Let me begin with the target, an AtuA-like ferredoxin-fold domain-containing protein from Actinomycetes; the stretch used here may be just one domain of it.

Target sequence: MTIEAQETTLDVPLFRLAQARSGDKNDTSDITVFMTSRELFEWIEPRLTEQVVKEFMAPLVHGDVQRYLLPRLYAFKFVCHQALGGGGSSSLRGDNLGKSMASALLRWVATDVPSDLARTSPLFDGPPVPTPKVAVR

The binder was a nanobody, a single antibody domain of 117 residues that reaches its target mainly through three loops, CDR1, CDR2 and CDR3. Residues are numbered straight along each chain, not by an antibody scheme.

Starting nanobody: QVQLQESGGGLVQAGGSLRLSCAASGSEDFIVSDGWYRQAPGKQRELVAVIFVGIIKYADSVKGRFTISRDNAKNTVYLQMDSLRPEDTAVYYCNARLNGLGFASYWGQGTQVTVSS

Here is the predicted structure of the unmutated complex.
Amino acid sequence: MTIEAQETTLDVPLFRLAQARSGDKNDTSDITVFMTSRELFEWIEPRLTEQVVKEFMAPLVHGDVQRYLLPRLYAFKFVCHQALGGGGSSSLRGDNLGKSMASALLRWVATDVPSDLARTSPLFDGPPVPTPKVAVR
Amino acid sequence: QVQLQESGGGLVQAGGSLRLSCAASGSEDFIVSDGWYRQAPGKQRELVAVIFVGIIKYADSVKGRFTISRDNAKNTVYLQMDSLRPEDTAVYYCNARLNGLGFASYWGQGTQVTVSS
Repeated sequence: MTIEAQETTLDVPLFRLAQARSGDKNDTSDITVFMTSRELFEWIEPRLTEQVVKEFMAPLVHGDVQRYLLPRLYAFKFVCHQALGGGGSSSLRGDNLGKSMASALLRWVATDVPSDLARTSPLFDGPPVPTPKVAVR
Repeated sequence: QVQLQESGGGLVQAGGSLRLSCAASGSEDFIVSDGWYRQAPGKQRELVAVIFVGIIKYADSVKGRFTISRDNAKNTVYLQMDSLRPEDTAVYYCNARLNGLGFASYWGQGTQVTVSS
């Protein structure tokens, strides 16, 4: 009798499947998520939607979220309006705050990822991404 | 799941201080944010302070007077409330949000803070 393990799925933080960068200008923040493969990009695409990102990022994003596809880079760009709520005038110098937006989105957990697909990521066994230590006052 | 136990509320004179605590127990896997909300009689529940994956945000009305912090070893979130005003009178609720499907959210039972003038 052959036993199939094909129902094995994992709940995987996005930082195991992708890298991300973010920046901001005034009260708009952009976050670009680079998936580690085409197959992961295609799997994530119907799941990491504008609505999901807006709901997940709700403590920091009060406006609309717009998603743009960068298929040649296996990437998604999210433009988040009214972001950083109540942030200071130093947002142009806020590399830490900009890194905080990307680092925050990378904590989003993709549920029910096929385990074979998840393990194709070179980041699957890497160290966790550090939690940001930035107060938005 | 996650159980939240609040403590530290009470009656205090205007200008005084209180420290609220919210201890989390159960499965804390995938907790992505911890927050304090408050609800005064006849008003909607409003955000007071939140730690979201290490990023801290305050309501404008409490900036400079309240401080949220987390002790990871104790799985406890604190709200230090200084320079209290009568308008801070409310039931204060702690909240923990989970990552993943549905963005499940857990709430404490609430603790009354009453600030007398």

Everything here, structures and outcomes alike, was computed: the rankings come from a model's own scoring of the interface, and nothing was measured in a laboratory.

In the starting model, CDR2 lay over a greasy stretch of target helix. Its Phe52 covered the target's Phe56, Met57, Pro59, Leu60 and Ala104, with Val50, Val53 and Ile55 around it. Val32 in CDR1 also touched Phe56. In CDR3, Arg97 hydrogen-bonded to the backbone of the target's Glu55, and Asn99 to the backbone of Arg107 and Val109. Leu101 sat against Thr111, and Phe103 against Val52, Glu55 and Phe56. That was the first template; each round changed the best design so far.

### Round 1: Asn99 to phenylalanine

The mutation was phenylalanine in place of Asn99, in CDR3. It made a poorer predicted binder, so the template stayed as it was. Asn99 had hydrogen-bonded to the backbone of the target's Arg107 and Val109 while touching Trp108. The model could not place the new ring with confidence. Phenylalanine's side chain cannot hydrogen-bond in that way, which probably counted against it.

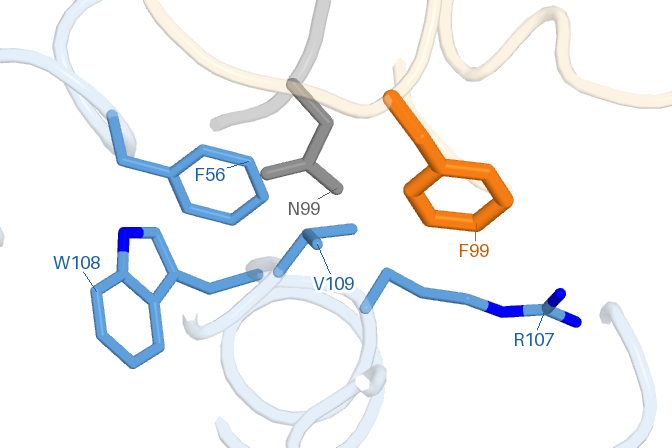
Phenylalanine (orange) in place of the binder's Asn99 (gray), with the target's Phe56, Arg107, Trp108 and Val109 in blue. Only one of the repeated predictions is pictured each time, with dashes for its possible hydrogen bonds; the text follows the consensus of the predictions, so the two can differ.

### Round 2: Asn99 to tyrosine

Next came tyrosine in place of Asn99, on the same template. This too was computed to be unfavorable, and it was dropped. Tyrosine is aromatic like phenylalanine but carries a hydroxyl, so it can hydrogen-bond. Its position was again uncertain, and the asparagine's bonds were not confidently replaced. A bulky ring may simply suit this spot badly.

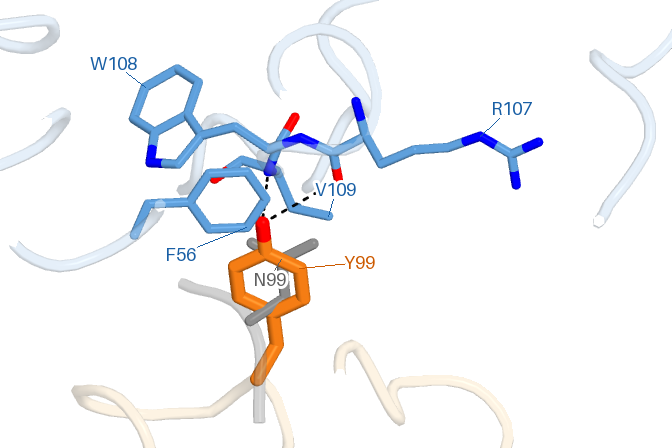
Tyrosine in place of the binder's Asn99, near the target's Phe56, Arg107, Trp108 and Val109.

### Round 3: Phe30 to glycine, Asn99 to histidine

Two mutations came together: glycine in place of Phe30, in CDR1, and histidine in place of Asn99. The pair was predicted to be harmful, and the template was kept. Phe30 had no lasting contact with the target, whereas Asn99 had its backbone hydrogen bonds. Neither replacement was placed reliably. Losing asparagine's bonds may have mattered, but the pair cannot tell us how the blame divides.

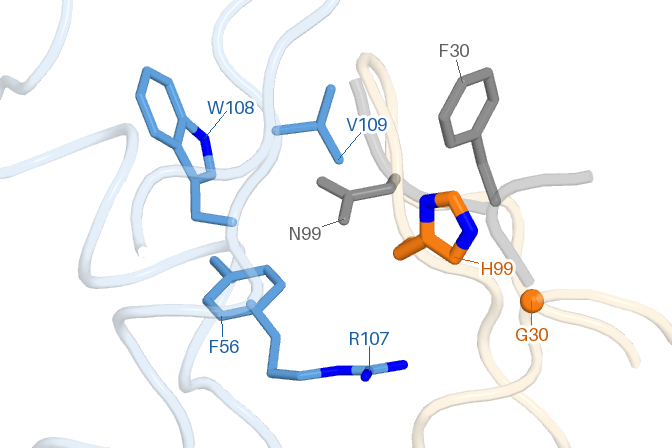
Histidine in place of the binder's Asn99 and glycine in place of Phe30, with the target's Phe56, Arg107, Trp108 and Val109.

### Round 4: Ile55 to leucine, Lys57 to serine

This round moved to CDR2, with leucine in place of Ile55 and serine in place of Lys57. The double mutant was a poorer predicted binder and went no further. Ile55 had nestled against the target's Leu60 and Ser100; Lys57 had only fleeting contact with Pro59, His62 and Gly85. Leucine is as greasy as isoleucine but differently branched, so shape may have counted. With both new side chains poorly resolved, that stays a guess.

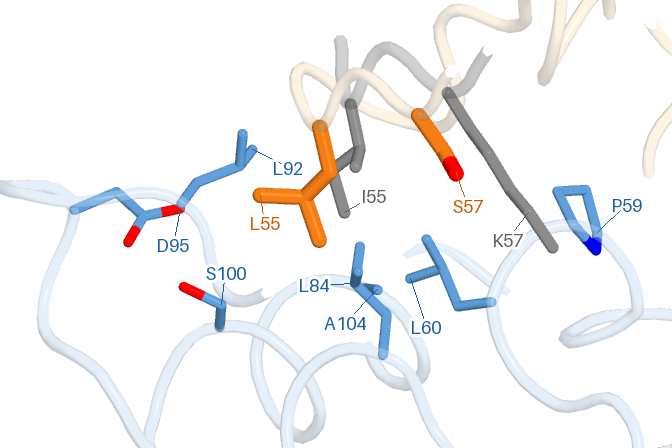
Leucine in place of the binder's Ile55 and serine in place of Lys57, near the target's Pro59, Leu60, Leu84 and Ser100.

### Round 5: Asn99 to glutamine, Leu101 to arginine

Back in CDR3, glutamine took the place of Asn99 and arginine the place of Leu101. Together they were computed to be favorable, and the double mutant became the new template. Gln99 kept touching the target's Trp108 and Val109 and added Phe56, though the asparagine's hydrogen bonds were no longer seen. Leu101 had met only Thr111; Arg101 formed salt bridges with the target's Asp11 and Asp112. Opposite charges meeting is the likeliest reason for the gain, but the two changes were never tested apart.

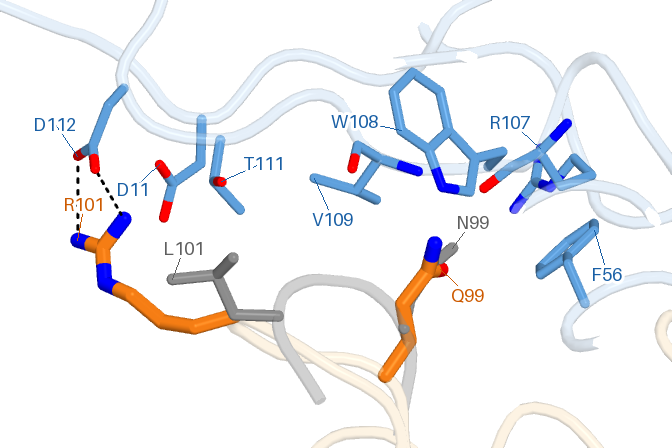
Glutamine in place of the binder's Asn99 and arginine in place of Leu101, with the target's Asp11, Trp108, Val109 and Asp112.

### Round 6: Phe103 to threonine

On that new template, threonine replaced Phe103, near the end of CDR3. The mutation was predicted to be harmful, and it was not kept. Phe103 had leaned on the target's Glu55 and Phe56; Thr103 held no lasting contact with either. Threonine is smaller and more polar, so it probably left the aromatic face of Phe56 poorly covered.

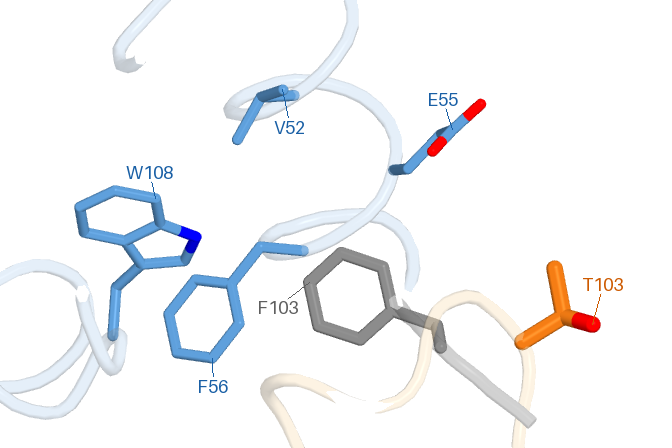
Threonine in place of the binder's Phe103, near the target's Val52, Glu55, Phe56 and Trp108.

### Round 7: Arg97 to lysine

Here lysine stood in place of Arg97, at the start of CDR3, a swap of one positive charge for another. It was a far poorer predicted binder, and the template held. Arg97 had hydrogen-bonded to the backbone of the target's Glu55 and rested on Pro59, while the lysine could not be placed confidently. Charge alone was evidently not enough for the model. Arginine's larger head group, with more hydrogen-bonding capacity, may be what the site uses.

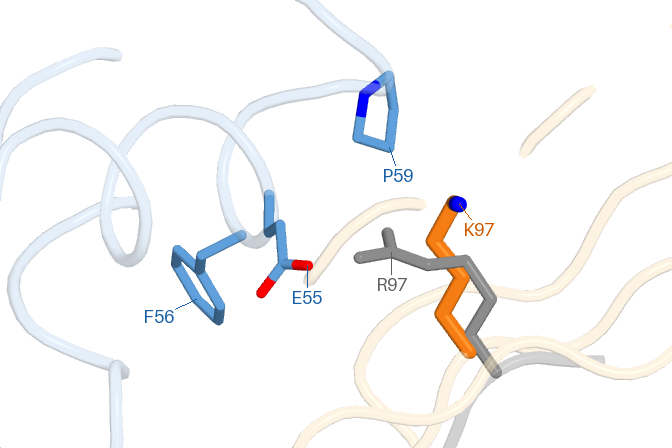
Lysine in place of the binder's Arg97, with the target's Glu55, Phe56 and Pro59.

### Round 8: Arg97 to valine, Phe103 to isoleucine

The next pair put valine in place of Arg97 and isoleucine in place of Phe103. It was computed to be unfavorable, so neither change was carried forward. Valine cannot make the side-chain hydrogen bond that Arg97 made to Glu55, a plausible cost. Isoleucine is greasy, as Phe103 was, but neither newcomer settled into a reliable position, and their effects cannot be separated.

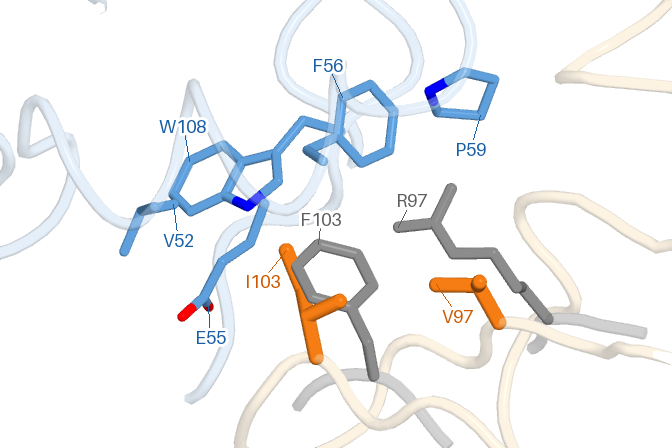
Valine in place of the binder's Arg97 and isoleucine in place of Phe103, near the target's Glu55, Phe56 and Pro59.

### Round 9: Ser33 to isoleucine

Isoleucine now took the place of Ser33, in CDR1. The prediction was strongly harmful, and serine was retained. Ser33 had no steady contact with the target, so no lost contact explains the size of the drop. The new side chain was not confidently placed either. It is much bulkier than serine, and crowding is one possible cause.

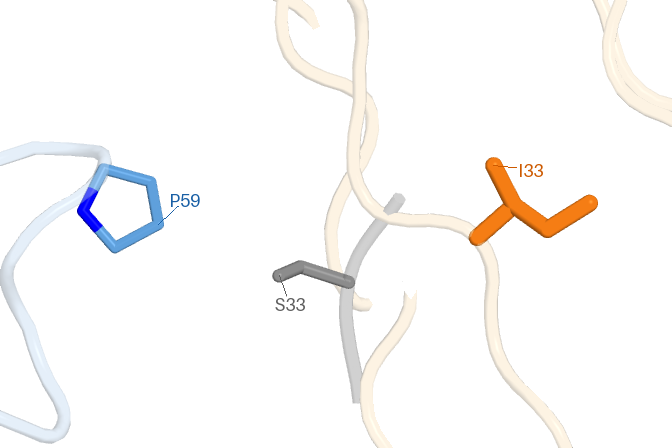
Isoleucine in place of the binder's Ser33, laid onto the earlier design's pose, with the target's Pro59.

### Round 10: Ser33 to leucine

At the same position, leucine was tried in place of Ser33. This was another much poorer predicted binder, and the template again stood. Leucine branches differently from isoleucine but is similarly large and greasy, and its placement was equally doubtful. The contacts still offer no direct explanation, though two such results fit the idea that bulk is unwelcome here.

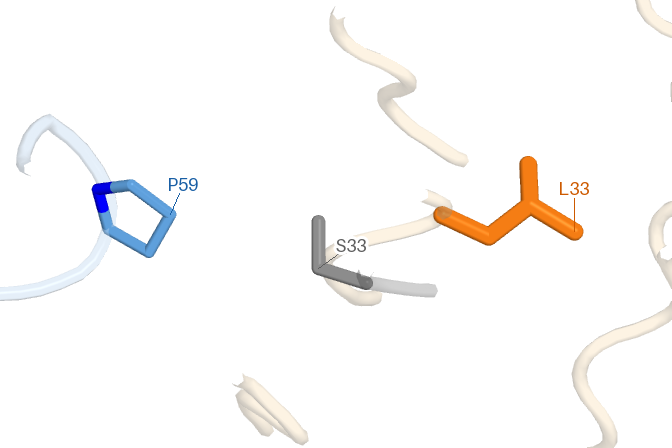
Leucine in place of the binder's Ser33, with the target's Pro59.

### Round 11: Val32 to glycine

One residue earlier in CDR1, glycine replaced Val32. It was predicted to be harmful and was set aside. Val32 had touched the target's Phe56, and glycine, having no side chain to offer, lost that contact. The binder also shifted: Ser33 now met Pro59, while Lys57 gave up a hydrogen bond to His62. The missing greasy contact is the simplest explanation, though the shift blurs it.

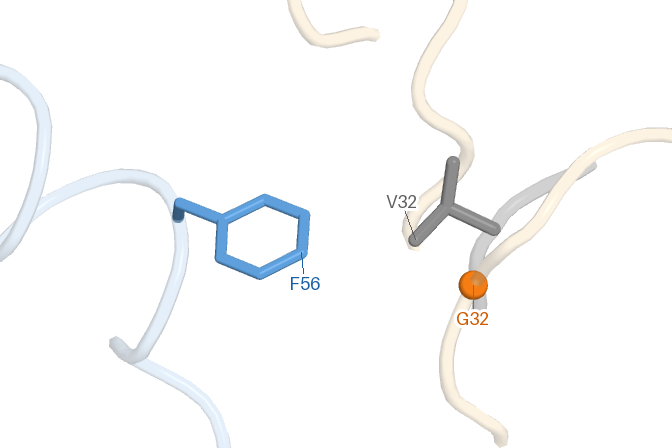
Glycine in place of the binder's Val32, with the target's Phe56.

### Round 12: Phe52 to leucine

In CDR2, leucine went in for Phe52. The result was a better predicted binder, and it became the template. Leu52 still covered the target's Met57, Pro59 and Leu60 but no longer reached Phe56 or Ala104. As the pose shifted, Phe30 moved from Val109 to Arg107, Ile55 reached Met101, and Lys57 touched Leu60. A smaller greasy residue may have let the neighbors settle better.

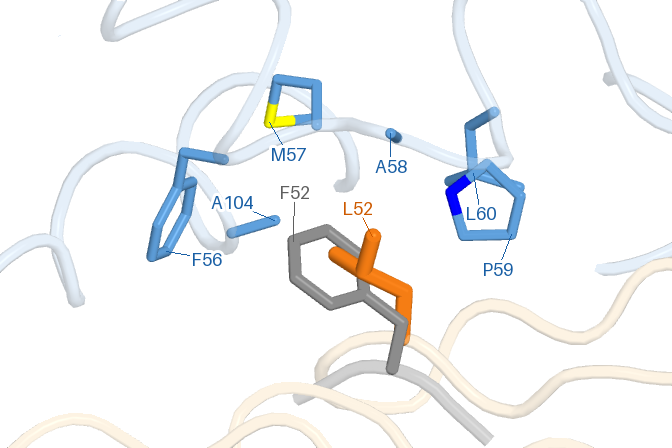
Leucine in place of the binder's Phe52, with the target's Phe56, Met57, Pro59, Leu60 and Ala104.

### Round 13: Phe103 to methionine

Methionine then replaced Phe103. This was computed to be favorable, and it was carried forward. Met103 touched the same target residues as the phenylalanine had, Glu55 and Phe56. Elsewhere, the backbone of Ile56 gained a hydrogen bond with that of the target's Asp95, and Arg101 now also touched Thr111. Methionine is greasy and flexible, which may suit this surface, but the local contacts alone do not explain the gain.

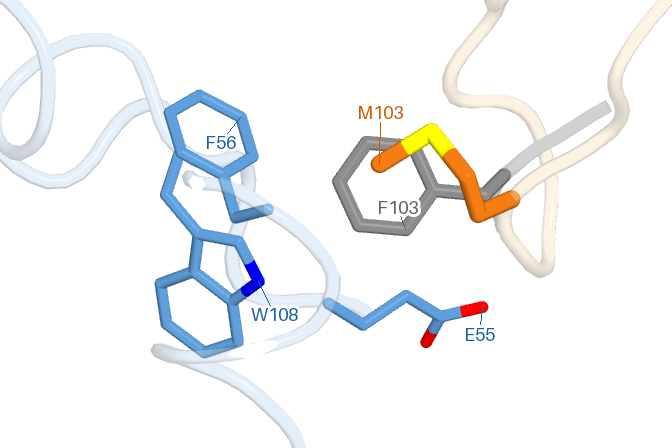
Methionine in place of the binder's Phe103, with the target's Glu55, Phe56 and Trp108.

### Round 14: Val53 to phenylalanine, Gly54 to glutamate

Two neighbors in CDR2 changed at once: phenylalanine in place of Val53 and glutamate in place of Gly54. The pair was predicted to be helpful and became the template. Phe53 kept valine's partners, the target's Phe56, Ala104 and Arg107. Glu54 formed a salt bridge with Arg107 and touched Pro132, and Gln99 regained a hydrogen bond to Arg107's backbone. Backbone hydrogen bonds to Asn96 and Asp95 were lost. The new charge pairing probably helped, but the two mutations were not separated.

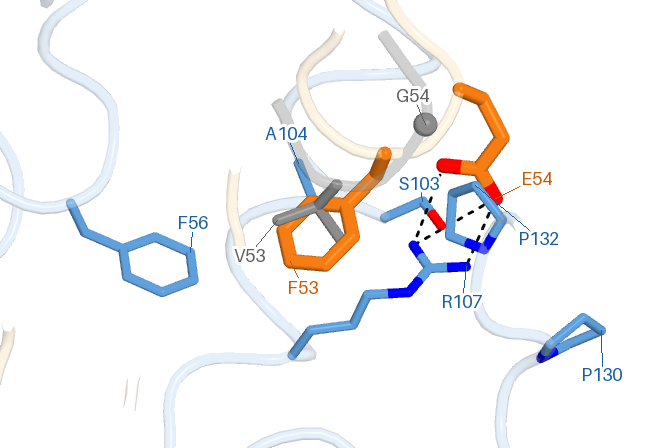
Phenylalanine in place of the binder's Val53 and glutamate in place of Gly54, with the target's Phe56, Ala104, Arg107 and Pro132.

### Round 15: Leu52 to valine, Phe53 to asparagine

Valine in place of Leu52 was combined with asparagine in place of Phe53. The double mutant was a far poorer predicted binder, and the template was left unchanged. Val52 lost the target's Met57, and Asn53 lost Phe56. The pose moved too, costing Gln99 its bond to Arg107's backbone and Met103 its contact with Phe56. Less greasy surface over the helix is a likely cause, though the shares are unknown.

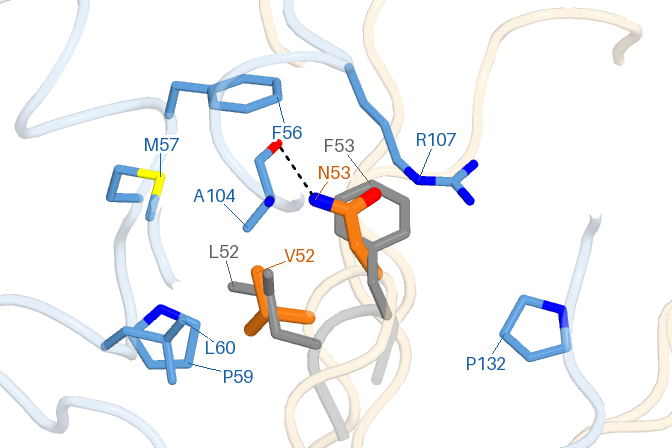
Valine in place of the binder's Leu52 and asparagine in place of Phe53, with the target's Phe56, Met57, Pro59, Leu60, Ala104 and Arg107.

### Where the design ended

The best design was the one from round 14, a far better predicted binder than the starting nanobody. It differed by Leu52, Phe53, Glu54, Gln99, Arg101 and Met103.

Final nanobody: QVQLQESGGGLVQAGGSLRLSCAASGSEDFIVSDGWYRQAPGKQRELVAVILFEIIKYADSVKGRFTISRDNAKNTVYLQMDSLRPEDTAVYYCNARLQGRGMASYWGQGTQVTVSS

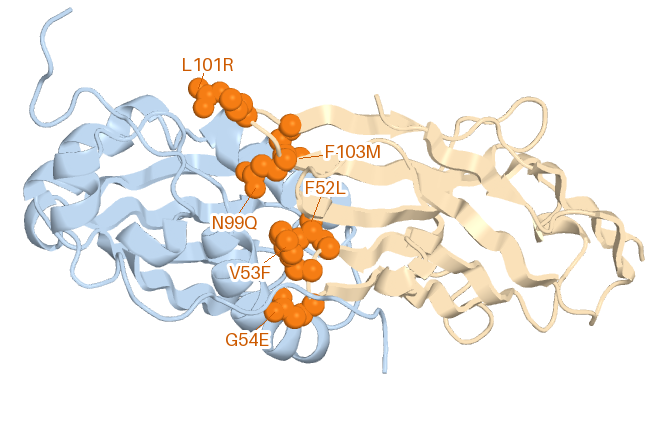
The whole final complex, target in pale blue and binder in pale orange, with the side chains that differ from the start as orange spheres.

### What this target wants

The predictions favor a greasy CDR2 and CDR1 surface over the target helix holding Phe56, Met57, Pro59 and Leu60. Position 52 did best with leucine, and position 32 needed more than glycine. Phenylalanine at 53 looks useful, although it was only ever changed alongside a neighbor. Position 33 is best left small, since both bulky replacements were strongly unfavorable.

In CDR3, they favor keeping Arg97: even lysine fell far short. Position 99 seems to want a modest polar side chain, asparagine or glutamine, rather than an aromatic ring. Position 103 wants a greasy residue that covers Phe56; methionine was computed to beat phenylalanine, and threonine to fall behind.

Charge appears to pay at the edges, with arginine at 101 facing the target's Asp11 and Asp112, and glutamate at 54 facing its Arg107. Each arrived with a partner mutation, so that advice is tentative. So is the case for keeping Ile55 and Lys57, which were changed only together.